The target is a bacterial winged helix-turn-helix transcriptional regulator. The site is a largely helical surface with a short strand and adjoining loops, and the binder is a 126-residue nanobody.

Target sequence: MEDDQLSATFAALADPTRRAILARLADGEATVNQLAEPFEMSLQAISKHLKVLERARLITRGRDAQWRPCRLQTAPLETASEWIERYRHVARDRLDRLDKEIQKLKQQQEGQNHE

Starting nanobody: EVQLVESGGGLVQPGGSLRLSCAASGFSNLAVYFIHWVRRAPGKGEELVARMHAFFGATYYADSVKGRFTISADISKNTAYLQMNSLRVEDTAVYYCARANRFVPERGYRSAIDHWGQGTLVTVSS

Backbone model:
Amino acid sequence: MEDDQLSATFAALADPTRRAILARLADGEATVNQLAEPFEMSLQAISKHLKVLERARLITRGRDAQWRPCRLQTAPLETASEWIERYRHVARDRLDRLDKEIQKLKQQQEGQNHE
Amino acid sequence: EVQLVESGGGLVQPGGSLRLSCAASGFSNLAVYFIHWVRRAPGKGEELVARMHAFFGATYYADSVKGRFTISADISKNTAYLQMNSLRVEDTAVYYCARANRFVPERGYRSAIDHWGQGTLVTVSS
């Protein structure tokens, strides 16, 4: 619906080229030229990917005007991981509540014979 | 509270092995952080020994330990490990586990670290 940081993170990760770029940056910083060569892409094409990653805060660029290396950032991955973990807990809680309701229904059937 | 608790240090003879553990709590997924092993020895200062990013499968080793040490993690236990083989007297140090929230080059690694463990002593001696 609207752009937010979590949506930007997932959109950035949905592309296999961008995931490969991030994996490369986990091994070390790299300039645009250093990234473009192994991916066999034009500087323009790789730069479009880097803009998406930078907007999602998955990378930063160095302040060196000549080199400006890209570096991996973990904060968006942390946020995405926490969001996924929250939904995992909700699903478990719902299953636990369902189990308790089934036990209540079994006890009510036994209790009705008592009444 | 984020906490990192190292264990597994001790006294070992040259050529021996130890496995250090770094148990993480206060956050659920160490795989999305850079996890470091750093050592401090008298007279040698501080050295980044190894670093990993488990989600992307990235590892780094100092030249002094390549081929002898292995960094790993068990994500289900939220625990990182340092397997140290073929230990030498010069590996004697306090070993620290540390978590970082971004990549920085090896010489500047401290600037990214947001949490340190208390350390575990490894002594390699006859």

Every structure and verdict here comes from computation, not from measured binding. Numbering runs sequentially along each chain rather than by an antibody scheme. All replacements are in the nanobody, and each mutant is made from and compared with the baseline, the best design so far.

## Mutant 1: F34R+F103Y

Q: F34 in CDR1 rests against target A26, L72 and T74. F103 in CDR3 meets target G28, E29 and R71, with a backbone hydrogen bond to L72. Is F34R+F103Y an upgrade or a downgrade?

A: A large predicted downgrade, with no reliable placement on the target. Arginine's charge may suit this mostly nonpolar patch poorly, but the two replacements cannot be separated here.

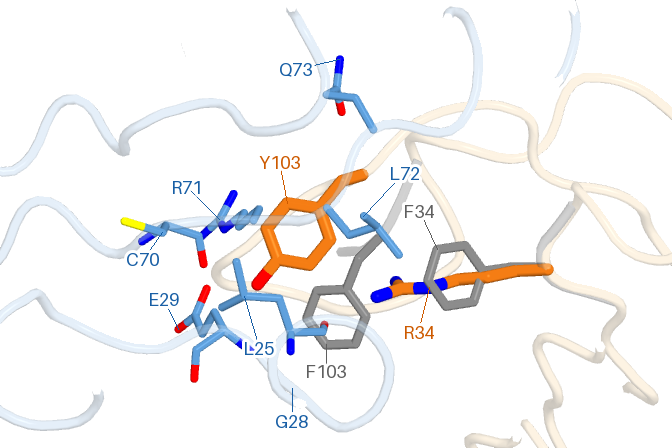
F34R+F103Y overlaid on the baseline pose, with old side chains gray, new ones orange, and target residues, including G28, E29, R71 and L72, blue. Here and below, any dashes link polar atoms that lie close in one sampled model; some don't hold up in repeat predictions, and the text doesn't count them.

## Mutant 2: F56R

Q: F56 in CDR2 sits among target L22, A23, A26, L72 and L77. Any predicted binding benefit from F56R?

A: None. It is a severe liability, and the modelled complex becomes uncertain. These leucines and alanines probably offer nothing to compensate for burying a charge.

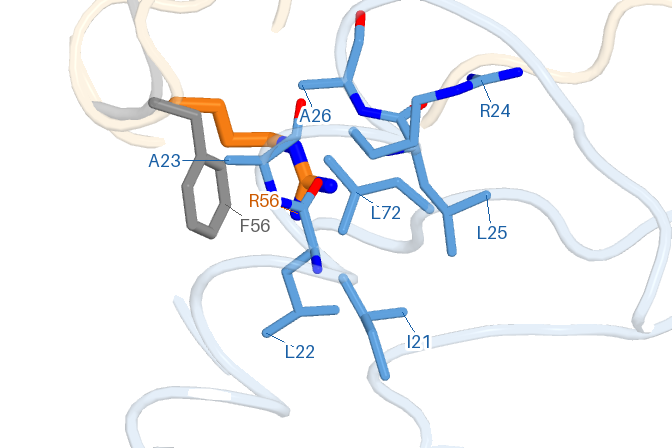
F56R overlaid on the baseline pose near target L22, A23, A26 and L72.

## Mutant 3: F34Q

Q: F34 contacts target A26, L72 and T74. Would you keep F34Q or drop it?

A: Drop it; predicted binding suffers. No dependable pose emerges, but polar, flexible glutamine is plausibly a poor substitute for a hydrophobic ring.

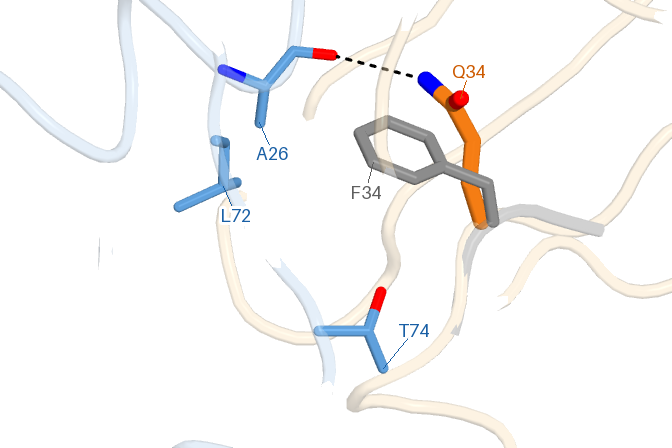
F34Q with target A26, L72 and T74.

## Mutant 4: Y33W+T59D

Q: Y33 in CDR1 lies against target E78 and hydrogen-bonds to it, while T59 in CDR2 grazes target D27. Is Y33W+T59D an upgrade or a downgrade?

A: A steep computed downgrade, without a trustworthy pose. Losing the tyrosine hydroxyl could hurt, as could putting an acid near target D27.

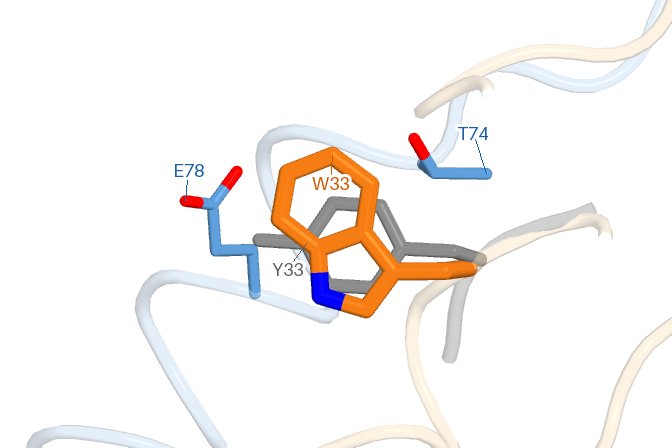
Y33W overlaid on the baseline pose beside target T74 and E78.

## Mutant 5: F34S

Q: The F34 ring leans on target A26, L72 and T74. Any benefit from F34S?

A: None. Predicted binding falls sharply, and the nanobody's placement is unresolved. Serine is probably too small and polar to fill the ring's space.

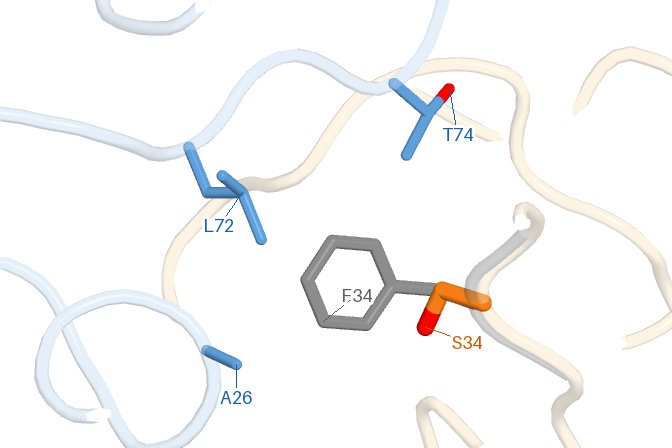
F34S overlaid on the baseline pose with target A26, L72 and T74.

## Mutant 6: R102G

Q: R102 in CDR3 lies against target Q73. Would you keep R102G or drop it?

A: Either way; predicted binding hardly shifts, so the baseline stays. Glycine only brushes target L72, Q73 and T74, suggesting that the arginine side chain adds little.

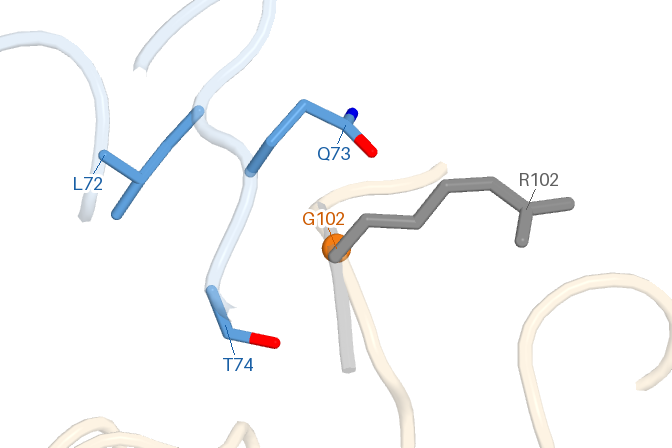
R102G beside target L72, Q73 and T74.

## Mutant 7: V32Y+F56M

Q: V32 in CDR1 touches target L77 and E78, and F56 nestles among target L22, A23, A26, L72 and L77. Is V32Y+F56M an upgrade or a downgrade?

A: A major predicted downgrade, with no convincing arrangement of the partners. Tyrosine may crowd valine's space, or methionine may fit less well than a flat ring.

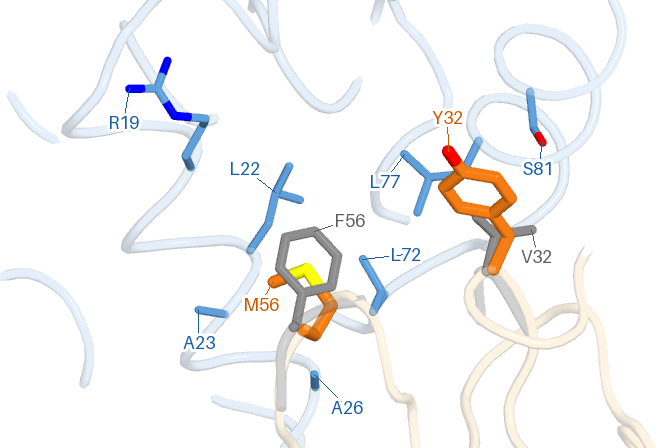
V32Y+F56M overlaid on the baseline pose near target L22, A26, L72, L77 and S81.

## Mutant 8: F103W

Q: F103 contacts target G28, E29 and R71 and pairs its backbone with that of L72. Any benefit from F103W?

A: Yes, a predicted benefit, and this becomes the baseline. Tryptophan keeps the same partners and backbone bond, so its larger ring probably covers that surface more fully.

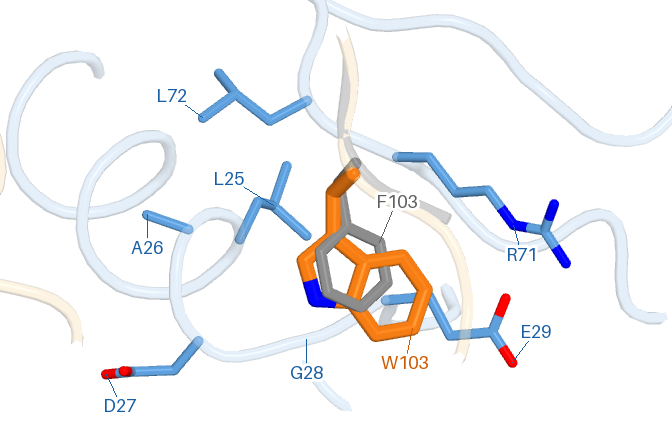
F103W with target G28, E29, R71 and L72.

## Mutant 9: R102W

Q: R102 still rests on target Q73. Would you keep R102W or drop it?

A: Drop it; predicted binding suffers badly, and the pose is unreliable. Since glycine is tolerated, the likelier problem is tryptophan's rigid bulk rather than the loss of arginine.

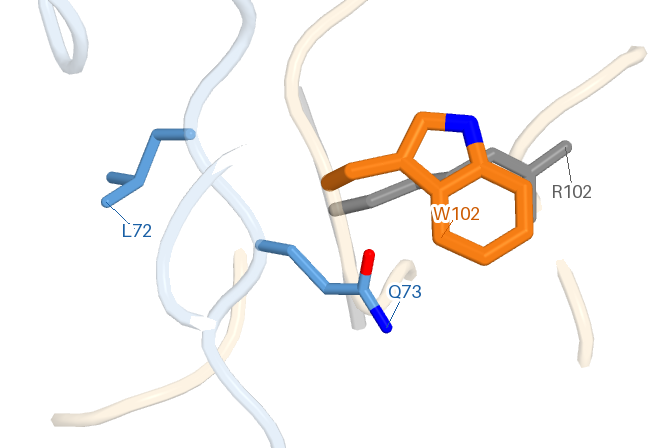
R102W beside target L72 and Q73.

## Mutant 10: W103H

Q: W103 covers target G28, E29 and R71, with a backbone bond to L72. Is W103H an upgrade or a downgrade?

A: A predicted downgrade. Histidine keeps the backbone bond and touches target D27 and G28, but gives up packing against E29 and R71. Its ring seems too small to span the patch.

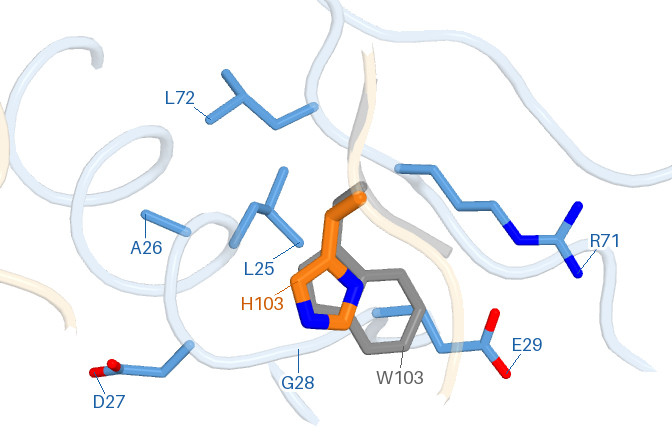
W103H with target D27, G28, E29, R71 and L72.

## Mutant 11: H53I+F55L

Q: In CDR2, H53 skims target A26, L72, T74 and L77, while F55 has no consistent partner. Any benefit from H53I+F55L?

A: Yes, a computed benefit, and both join the baseline. I53 lightly touches target A26 and T74, and L55 grazes target L77. Nanobody V32 gains a backbone hydrogen bond to target T74, while nanobody F34 loses its packing on target A26 and T74. The loops may settle more favorably, though neither replacement can be credited alone.

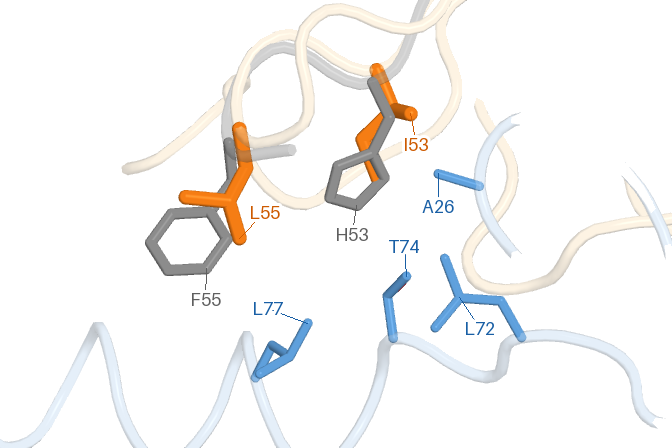
H53I+F55L with target A26, L72, T74 and L77.

## Mutant 12: F34L

Q: F34 now sits against target L72. Would you keep F34L or drop it?

A: Drop it; modelled binding weakens. Leucine loses that packing and only just reaches target T74. Together with glutamine and serine, this suggests that the position needs the ring's size and shape as well as its hydrophobicity.

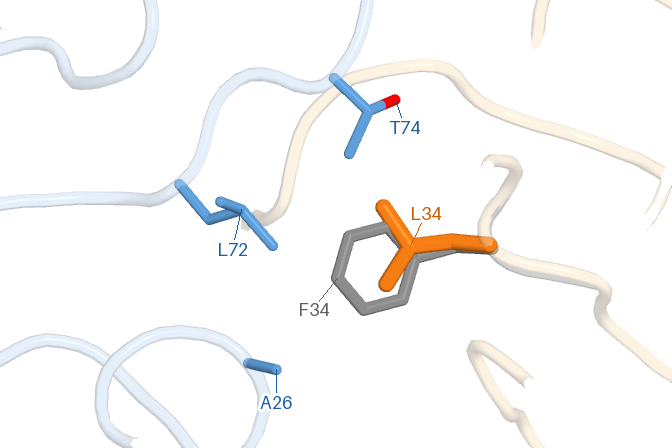
F34L with target A26, L72 and T74.

## Mutant 13: V32E+R102M

Q: V32 contacts target L77 and E78 and bonds through its backbone to T74. R102 meets target Q73. Is V32E+R102M an upgrade or a downgrade?

A: A large predicted downgrade, leaving the complex poorly defined. An acid beside target L77 and E78 is a plausible cause, but R102M may contribute.

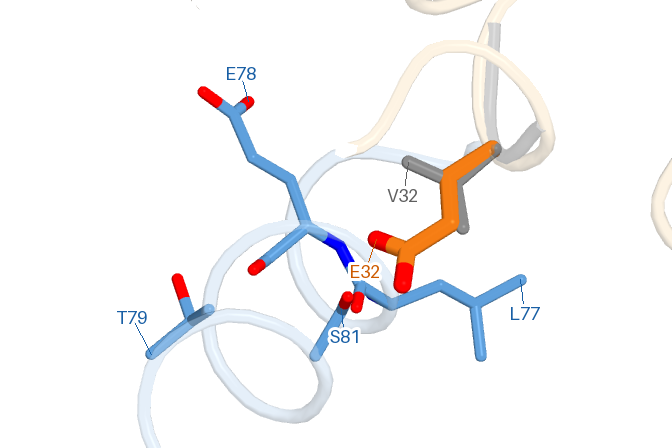
V32E overlaid on the baseline pose near target L77, E78 and S81.

## Mutant 14: W103Y

Q: W103 lies across target G28, E29 and R71, its backbone bonded to L72. Any benefit from W103Y?

A: None; it is a predicted liability. Tyrosine retains all those contacts, so they do not explain the loss. A smaller ring may simply bury less surface.

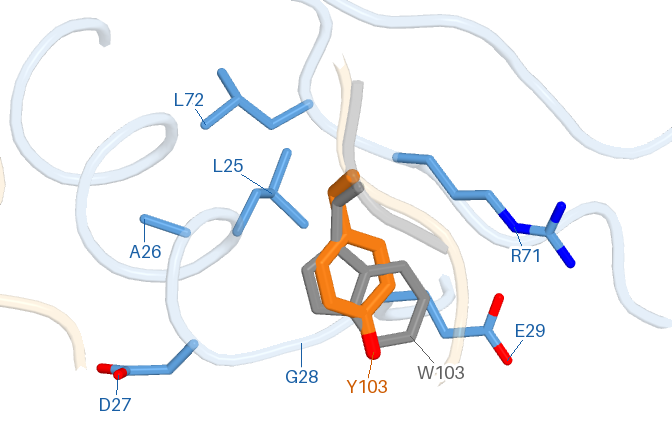
W103Y with target G28, E29, R71 and L72.

## Mutant 15: Y33D

Q: Y33 both touches and hydrogen-bonds to target E78. Would you keep Y33D or drop it?

A: Drop it; binding is expected to suffer. Aspartate trades those interactions for likely repulsion from target E78. Nanobody S28 and F34 gain contacts with target E82 and T74, respectively, and nanobody R99 forms a salt bridge with target E78, but these apparently fail to compensate.

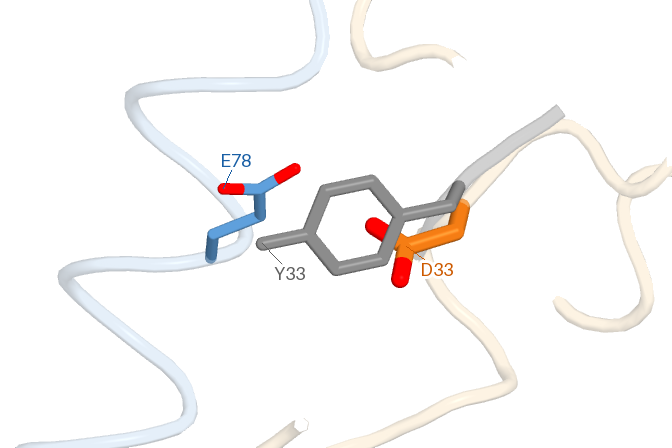
Y33D beside target E78.

## Mutant 16: A100K

Q: A100 in CDR3 makes only glancing contact with target T74. Is A100K an upgrade or a downgrade?

A: A severe predicted downgrade, with no credible pose to explain it. A long, charged side chain may disturb the way CDR3 folds against the nanobody.

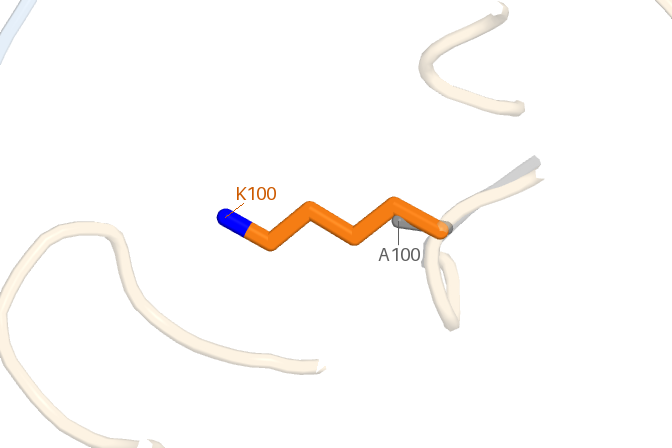
A100K overlaid on the baseline pose, with no target residue near enough to draw.

## Mutant 17: G108E

Q: G108 in CDR3 has no lasting contact with the target. Any benefit from G108E?

A: Yes, a predicted benefit, and it enters the baseline. Glutamate also lacks a regular target partner, so contacts do not explain the gain. Replacing flexible glycine might steady the loop.

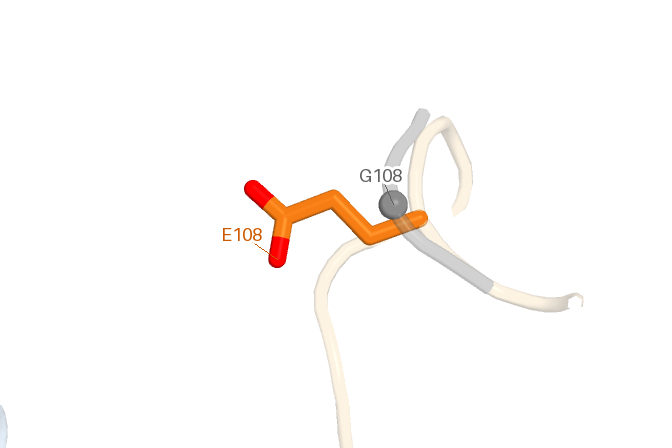
G108E, with no target residue close enough to show.

## Mutant 18: N101L+W103E

Q: N101 in CDR3 makes backbone hydrogen bonds with target T74. W103 covers target G28, E29 and R71 and pairs with the L72 backbone. Would you keep N101L+W103E or drop it?

A: Drop it; predicted binding declines. L101 keeps its bonds and adds contact with target A75 and E78. E103 retains the backbone pairing, touches target G28 and L72, and hydrogen-bonds to their backbones. Nanobody N29 also gains packing against target S81. Losing tryptophan's broad ring may outweigh all this, although neither replacement is tested alone.

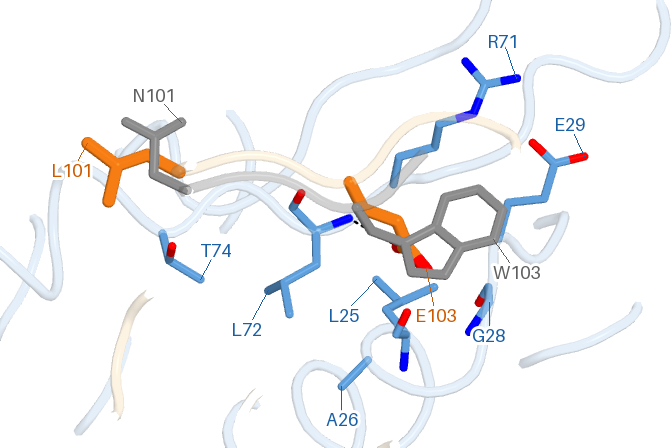
N101L+W103E with target G28, E29, R71, L72 and T74.

## What the predictions favor

The best design overall is H53I+F55L+F103W+G108E, which is predicted to bind far better than the start and has a confidently modelled interface.

Final nanobody: EVQLVESGGGLVQPGGSLRLSCAASGFSNLAVYFIHWVRRAPGKGEELVARMIALFGATYYADSVKGRFTISADISKNTAYLQMNSLRVEDTAVYYCARANRWVPEREYRSAIDHWGQGTLVTVSS

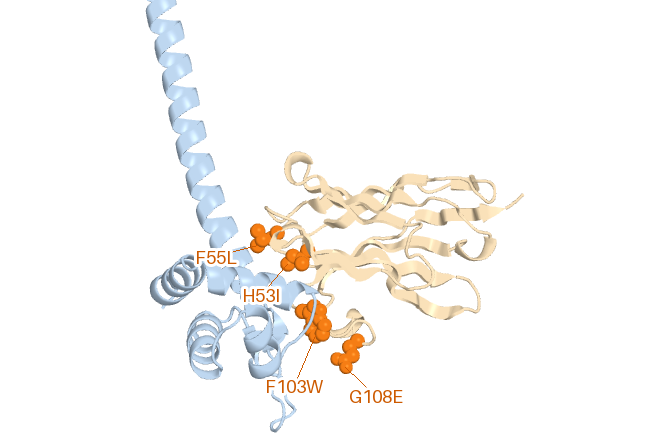
The whole final complex, with the target pale blue, the nanobody pale orange, and side chains that differ from the start as orange spheres.

The predictions favor an aromatic core on the nanobody: F56 in the target's leucine and alanine patch, F34 against target L72, and a broad ring at 103, with tryptophan the best tried, across target G28, E29 and R71. Beside these, compact V32 meets target L77, and Y33 supplies a hydrogen bond to target E78. The backbones of nanobody residues 32, 101 and 103 add bonds to target T74 or L72. At the margins, I53 with L55 is favored as a pair, and E108 appears to help indirectly.

The predictions argue against arginine at nanobody position 56, smaller or polar side chains at 34, smaller rings at 103, and acids facing target E78. They also disfavor lysine at 100 and tryptophan at 102, a reminder that a side chain can make little contact and still be risky to enlarge.